Reading mutations in a nanobody designed against an IrrE N-terminal-like domain-containing protein

The target, an IrrE N-terminal-like domain-containing protein from Aeromonas: MYAIYGDVNYLELPIDIKDIARKIEKVNLLSDFDLNDLFVSGFLKIKKDESGLVDKIDIWVNPTEVLTRQRFTLAHEVGHLFNDIIPNIDNLEEDMIVDVAFNRGALKSHKETKADRFAAQLLMPPQLISRELSNLVTILKEKKEKVSVDYLIKILSKKFLVSEKSMKIRLESLGYIKANDNDRD

The starting nanobody, numbered sequentially like the target: QVQLVESGGGVVQAGGSLRLSCAASGSISNIPLMAWYRQAPGNVRRLVAAITPRTGVTNYEDSVRGRFTISRDNAENTVSLQMNSLKPEDTAIYYCNVDRFNDENNELEDSWGQGTQVTVSS

Modelled complex:
């Protein structure tokens, strides 16, 4: 994570996930729409050259979804790239890889869980969460306003440009709010 | 519900060190954020450092980054602030703060210590 954005304390919000993805060698961001992809949130496609070396890495994110979902899906696919693809580059199948995130609802849950955690960490860095939460709470205490957890989630989700559900899960995982025991879905 | 007792304040020469300690007691489960604030005369209370107890993630005000270190001892329910390379502008009353999630009313509740004076002389 630190190698991706340097000194995280000076990053502006929201995190520019498209800029991050474009700086990865051989990565192309695709945005063309195809009705055959209507039910797919995103995919990652690897093409090798005749020598067996990776030539292109295409990442497609469904442009018909809301922006927060598109951003999370892109970060999730970047997670697969770093966690699953790059370490196994010599053993990948040639030419075509259908989206590793969405072939079956239930899944391959360790890799998907790791990609979701990567996406959350990339879009919602712990240091920036701590800073923004502390600043917001401090301002509310100075104004003697009641501090609602739902209000904190709403404001932080807008600052980070993520869904309220993603922000809630992130705050739970970082220990800012109590996790519901039903979170093992 | 959470009771906080600070200690470790005092008078020190510029360049010196102090370690503040804050012992938490009472209903100390579900503490999502522990922090030190400070208030200089004539100024508002400002955040100095915060720590997430579960993950150990820390955050610091820019003027203290690299000089102050917040840490937590989970076994003793204590949060500490190690203050090195102290400057006269660090002179303030330092307050321990914890925030607790209250499941019953969906509110983030805070608790404050009495404050401990830190005075840095030239």
């Amino acid at each position: 994570m630190y190698a991706i954005y340097g000194d995280v304390n000076y990053l502006e919000l929201p995190i520019d996930i498209k800029d991050i993805a474009r700086k990865i060698e051989k990565v192309n961001l695709l945005s063309d729409f195809d009705l055959n992809d209507l039910f797919v949130s995103g995919f990652l496609k690897i093409k090798k050259d005749e020598s067996g070396l990776v030539d292109k890495i295409d990442i497609w994110v469904n442009p018909t979804e809301v922006l927060t979902r598109q951003r999370f899906t892109l970060a999730h696919e970047v997670g697969h790239l770093f966690n699953d693809i790059i370490p196994n580059i010599d053993n990948l199948e040639e030419d075509m890889i259908v989206d590793v995130a969405f072939n079956r609802g239930a899944l391959k849950s360790h890799k998907e869980t790791k990609a979701d955690r990567f996406a959350a960490q990339l879009l919602m860095p712990p240091q920036l969460i701590s800073r923004e939460l502390s600043n917001l709470v401090t301002i509310l205490k100075e104004k003697k306003e009641k501090v609602s957890v739902d209000y904190l989630i709403k404001i932080l989700s807008k600052k980070f440009l993520v869904s309220e559900k993603s922000m809630k899960i992130r705050l739970e995982s970082l220990g800012y709010i109590k996790a519901n025991d039903n979170d093992r879905d | 519900q959470v009771q906080l007792v600070e200690s470790g304040g005092g008078v020190v020469q510029a360049g010196g060190s102090l370690r503040l300690s804050c012992a938490a007691s009472g209903s100390i489960s579900n503490i999502p954020l522990m922090a030190w604030y400070r208030q200089a005369p004539g100024n508002v209370r400002r955040l100095v450092a915060a720590i997430t107890p579960r993950t150990g993630v820390t955050n610091y005000e820019d003027s203290v980054r690299g000089r102050f270190t917040i840490s937590r001892d989970n076994a003793e329910n204590t949060v500490s602030l190690q203050m090195n390379s102290l400057k006269p502008e660090d002179t303030a009353i330092y307050y321990c703060n914890v925030d607790r999630f209250n499941d019953e009313n969906n509110e983030l509740e805070d608790s404050w210590g009495q404050g401990t004076q830190v005075t840095v002389s030239s």

All structures and changes in binding described here are computed predictions, not measurements.

Does p.Pro32Val + p.Asp110Ser compromise recognition of the target? Prediction: no, recognition improves. The starting nanobody cannot be placed reliably on the target, but this variant can. Val32 in CDR1 rests against target Tyr176, and Ser110 in CDR3 hydrogen-bonds to target Lys141. Either mutation could be responsible, and both go forward as the parent.

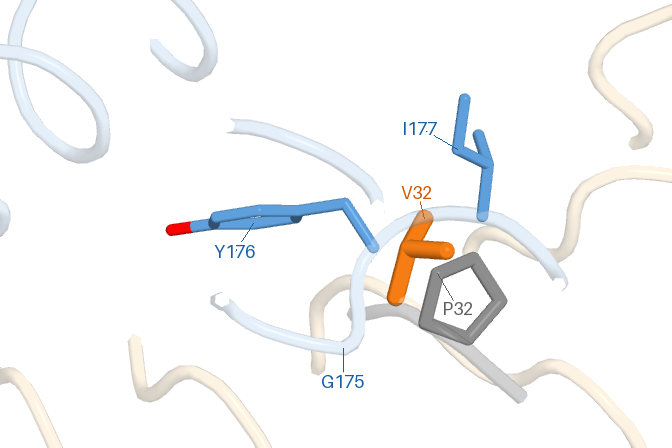
Position 32 in p.Pro32Val beside target Gly175, Tyr176 and Ile177, with the old side chain gray, the new one orange and target residues blue. Throughout, dashed lines are the polar contacts of just the one model drawn; the discussion ignores those that don't recur across predictions.

Does binding survive p.Val32Pro + p.Arg54Gly + p.Thr55Ser intact? Prediction: no, it weakens. Proline still reaches target Tyr176, but CDR2 loses the hydrogen bond from Arg54 to the backbone of target Gly175 and the contact between Thr55 and target Leu174. The smaller replacements probably leave this patch uncovered. The parent stays.

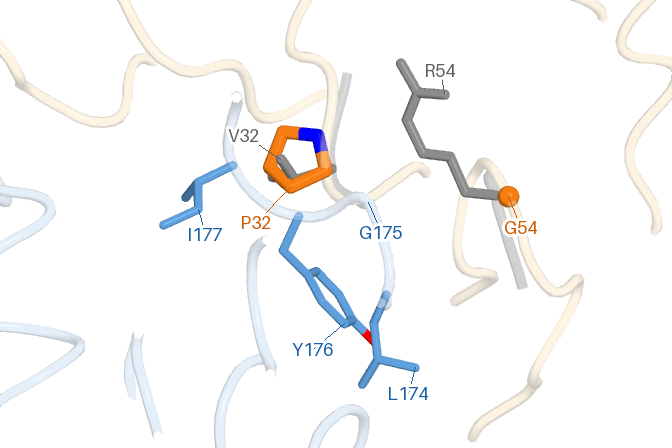
The mutations p.Val32Pro and p.Arg54Gly near target Leu174 through Ile177.

Is the interaction likely to be reinforced by p.Arg54Asn + p.Asn106Tyr + p.Leu108Gln? Prediction: no, likely undermined severely. The variant has no dependable binding position. In the parent, CDR3 residues Asn106 and Leu108 pair backbone to backbone with target Val149 and Val147, and Leu108 also lies against target Val137. Polar glutamine may suit those valines poorly, though the Arg54 bond to target Gly175 is at stake too. The variant is dropped.

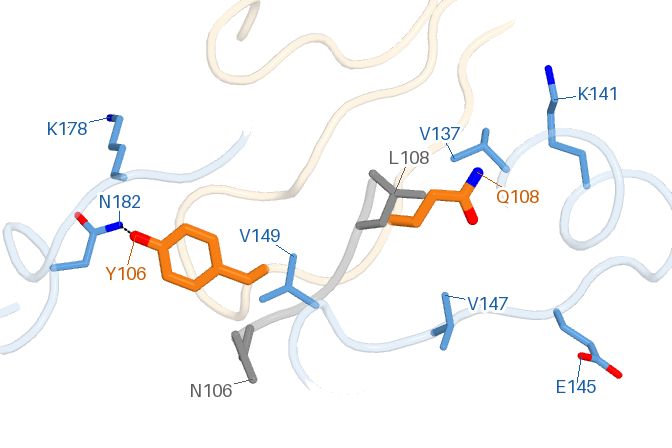
The mutations p.Asn106Tyr and p.Leu108Gln with target Val137, Lys141, Val147 and Val149.

Does p.Ile31Thr + p.Asn59Leu + p.Glu107Asn compromise recognition? Prediction: yes, badly, and the modelled placement becomes uncertain. In the parent, Ile31 in CDR1 only grazes target Gly175, Asn59 in CDR2 meets target Arg131, and Glu107 in CDR3 meets target Lys146. Removing a negative charge beside lysine may hurt, but no single cause can be picked out. The parent is retained.

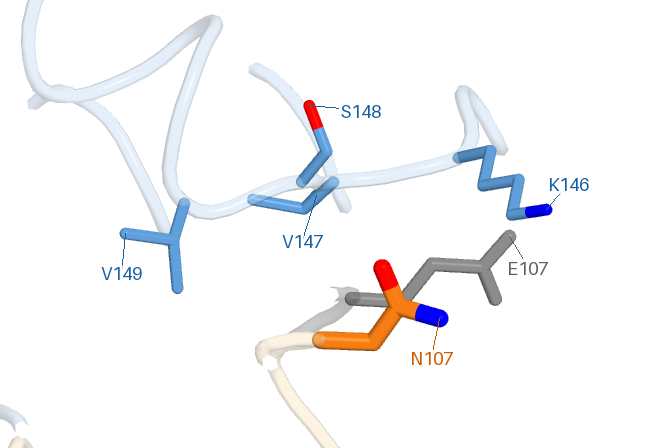
The mutation p.Glu107Asn beside target Lys146 through Val149.

Does binding survive p.Thr52Glu intact? Prediction: yes, and it improves greatly. Threonine at this CDR2 position simply touches target Tyr176. The longer glutamate hydrogen-bonds to both Tyr176 and target Ser130, although binder Val32 loses touch with the tyrosine. A carboxylate accepts hydrogen bonds well from hydroxyl groups, which plausibly explains the gain. This variant becomes the parent.

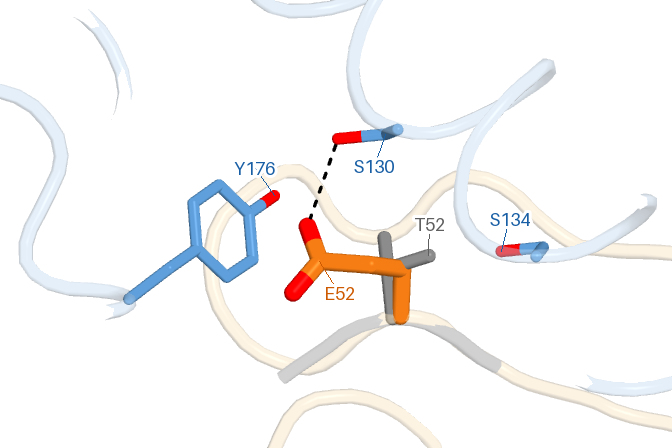
The mutation p.Thr52Glu with target Ser130, Ser134 and Tyr176, the old binder laid onto the new pose.

Is the interaction likely to be reinforced by p.Asp99Asn + p.Phe101Leu, both in CDR3? Prediction: no, likely undermined. Neutral Asn99 stays against target Val137 but loses the salt bridge to target Lys141. Leu101 keeps target Val149 and Ile177, but gives up Leu133, Leu152 and Tyr176, which phenylalanine reaches. Either loss could matter, and the pair is set aside.

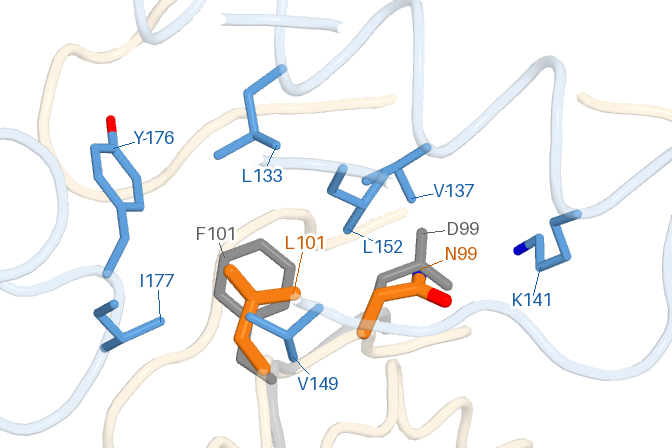
The mutations p.Phe101Leu and p.Asp99Asn among target Leu133, Val137, Lys141, Val149 and Ile177.

Does p.Asp99Asn + p.Phe101Trp + p.Asn106Trp compromise recognition? Prediction: yes, severely. No trustworthy complex emerges. Binder position 99 again loses its charge, while bulky tryptophans may crowd the hydrophobic patch around Phe101 and displace the hydrogen bond from Asn106 to target Asp150. None is kept.

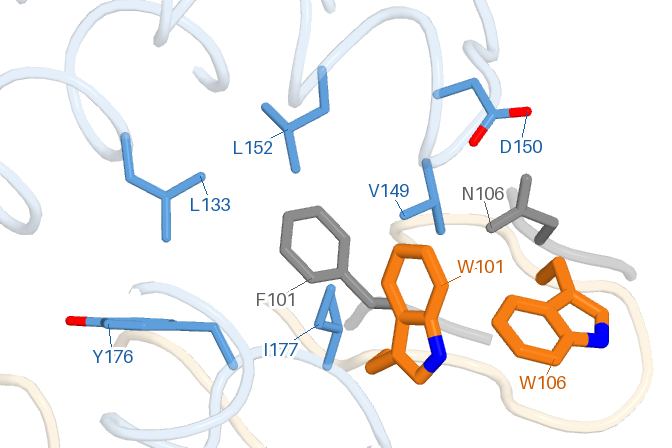
The mutations p.Phe101Trp and p.Asn106Trp near target Leu133, Val149, Asp150 and Ile177.

Does binding survive p.Asp99Glu + p.Asn106Asp intact? Prediction: no, it weakens. Glu99 preserves the salt bridge to target Lys141. Asp106 keeps the backbone pairing with target Val149 but loses the hydrogen bond to target Asp150. Neighbouring carboxylates repel, making position 106 the likelier cause, though it is not tested alone. The parent stands.

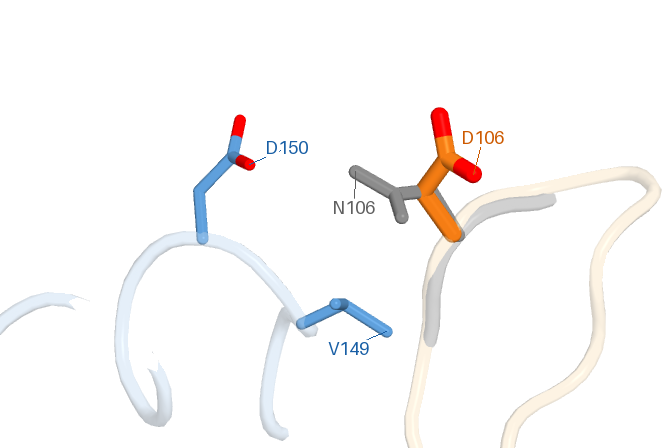
The mutation p.Asn106Asp beside target Val149 and Asp150.

Is the interaction likely to be reinforced by p.Thr55Asn + p.Asp99Glu? Prediction: no, likely much undermined, with the binding position left in doubt. The parent's Thr55 sits against target Pro126 and hydrogen-bonds to target Ser130. Since Glu99 can hold the salt bridge, suspicion falls on Asn55 or on the combination. Neither goes forward.

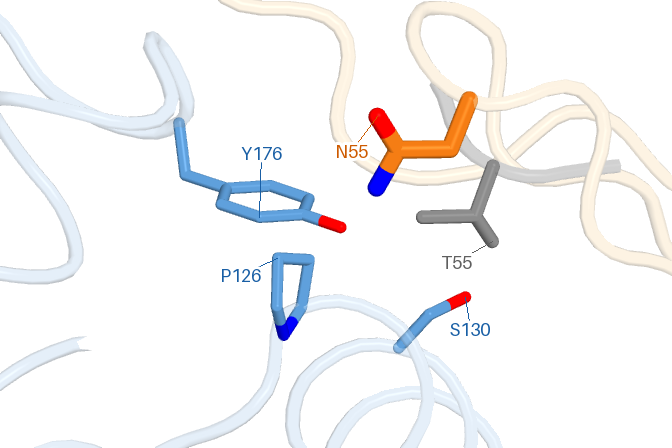
The mutation p.Thr55Asn near target Pro126, Ser130 and Tyr176.

Does p.Asp99Asn on its own compromise recognition? Prediction: yes, severely, and the nanobody can no longer be placed with confidence. Asparagine is about the size of aspartate but uncharged, so the salt bridge to target Lys141 appears important. The contacts do not explain why this mutation costs less alongside p.Phe101Leu. Asp99 stays.

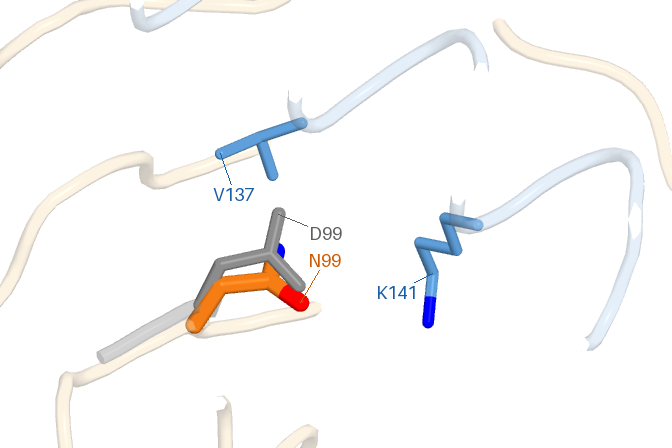
The mutation p.Asp99Asn with target Val137 and Lys141.

Does binding survive p.Phe101Leu alone intact? Prediction: yes, essentially intact. Leucine retains only target Ile177 from phenylalanine's broad hydrophobic footprint. Meanwhile binder Asp103 reaches Ile177, and Asn106 adds hydrogen bonds to the backbone of target Val149 and Asp150, perhaps compensating. The aromatic ring seems dispensable, but with no gain the parent is unchanged.

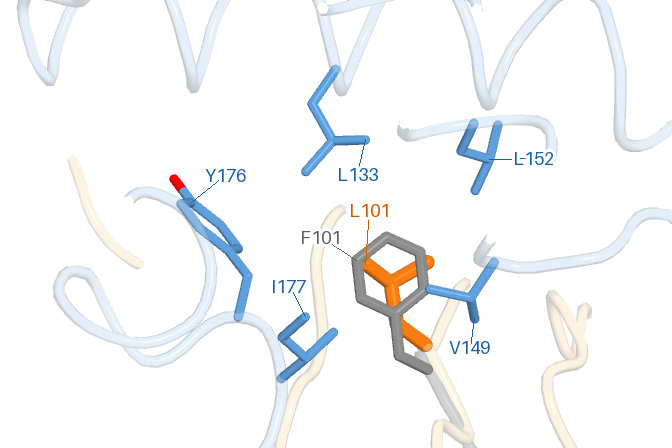
The mutation p.Phe101Leu among target Leu133, Val149, Leu152, Tyr176 and Ile177.

Is the interaction likely to be reinforced by p.Leu33Thr + p.Asn106Ser? Prediction: no, likely undermined heavily. In CDR1, Leu33 leans on target Ser134, which threonine hardly reaches. Ser106 retains the backbone pairing with target Val149 but loses the hydrogen bond to target Asp150. Both replacements may be too short, and both are discarded.

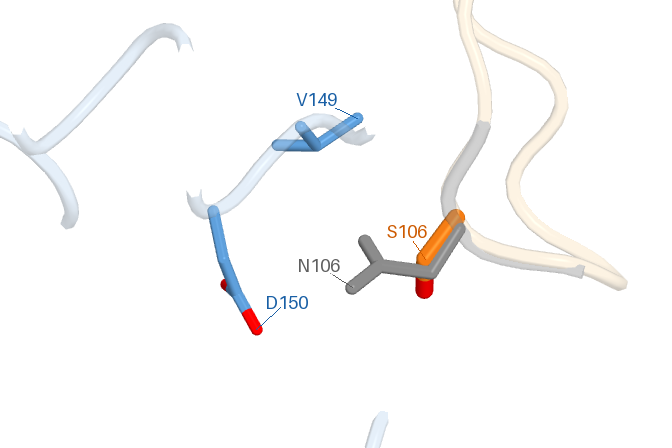
The mutation p.Asn106Ser beside target Val149 and Asp150.

Does p.Asn59Gly + p.Asp103Met + p.Glu107Asp compromise recognition? Prediction: yes, recognition is compromised. Gly59 gives up a faint contact with target Asn135, and Met103 in CDR3 trades target Lys178 for Val149 and Ile177. Asp107 loses glutamate's salt bridge to target Lys146, suggesting that reach matters as well as charge. The parent remains.

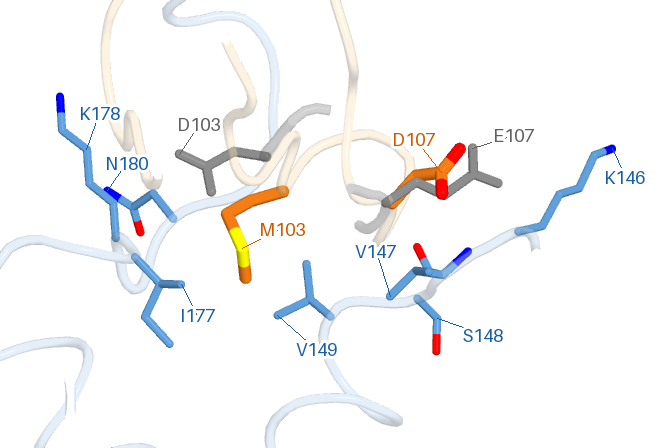
The mutations p.Glu107Asp and p.Asp103Met near target Lys146, Val149, Ile177 and Lys178.

Does binding survive p.Leu33Gly + p.Arg54Glu intact? Prediction: no, it weakens sharply, and no reliable arrangement is found. Glycine removes the side chain that meets target Ser134. Glutamate cannot donate the hydrogen bond that Arg54 gives to the backbone of target Gly175, and it adds negative charge near binder Glu52. Either could be costly, and the variant is dropped.

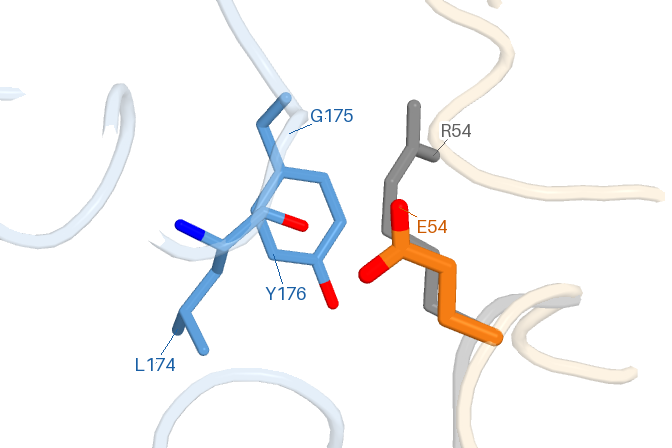
The mutation p.Arg54Glu with target Leu174, Gly175 and Tyr176, the variant laid onto the parent's pose.

Is the interaction likely to be reinforced by p.Asn30Gly + p.Arg54Leu + p.Phe101Leu? Prediction: yes, likely reinforced. Leu54 gives up the bond to target Gly175 and nestles among target Pro126, Ser130, Leu174 and Tyr176. Gly30 in CDR1, like asparagine, only brushes the target, and Leu101 again touches just Ile177. The nanobody shifts, bringing Val32 and Leu33 against target Val137, while Glu52 lets go of target Tyr176 and Thr55 loses its bond to target Ser130. Since p.Phe101Leu alone is neutral, the hydrophobic fit of Leu54 is a plausible but unisolated cause. All three mutations are kept.

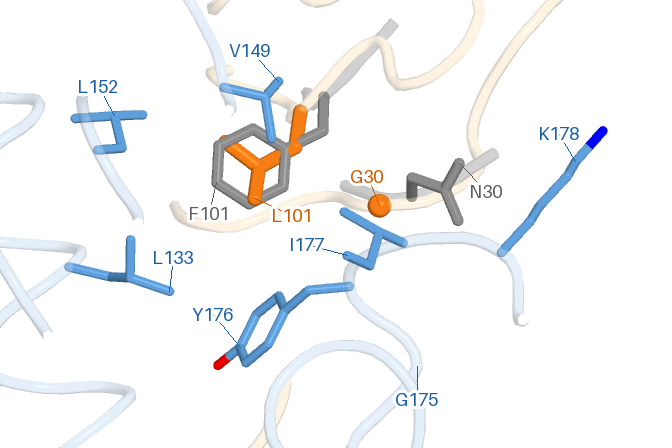
The mutations p.Phe101Leu and p.Asn30Gly near target Leu133, Val149, Gly175, Tyr176 and Ile177.

This variant is the best overall, with a confidently modelled interface and far better predicted binding than the start. It carries p.Asn30Gly + p.Pro32Val + p.Thr52Glu + p.Arg54Leu + p.Phe101Leu + p.Asp110Ser.

Its sequence: QVQLVESGGGVVQAGGSLRLSCAASGSISGIVLMAWYRQAPGNVRRLVAAIEPLTGVTNYEDSVRGRFTISRDNAENTVSLQMNSLKPEDTAIYYCNVDRLNDENNELESSWGQGTQVTVSS

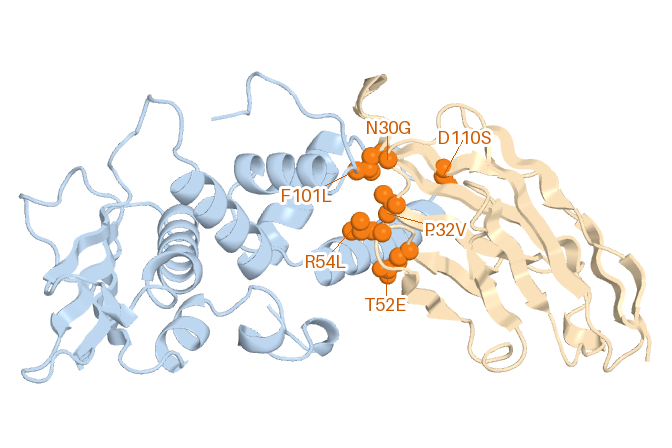
The whole final complex, target pale blue and binder pale orange, with side chains that differ from the start as orange spheres.

The predictions favor a binder that sets polar anchors around hydrophobic contacts. The best-supported anchors are Glu52, which in the final model hydrogen-bonds to target Ser130 and Ser134, and Asp99, which pairs with target Lys141 alongside binder Tyr37 and Asn97. In CDR3, Asn106 and Leu108 pair with the backbone of target Val149 and Val147, with the asparagine also bonding to target Asp150. Aliphatic side chains suit binder positions 32, 33, 54 and 108, which between them cover target Pro126, Leu133, Val137, Leu140, Leu152, Leu174 and Tyr176. Position 101 accepts leucine or phenylalanine.

The clearest thing to avoid is neutralizing Asp99. With less certainty, because these mutations come in groups, the predictions also disfavor shrinking Leu33, making Leu108 polar, putting glycine, asparagine or glutamate at position 54, and replacing Thr55, Asn106 or Glu107.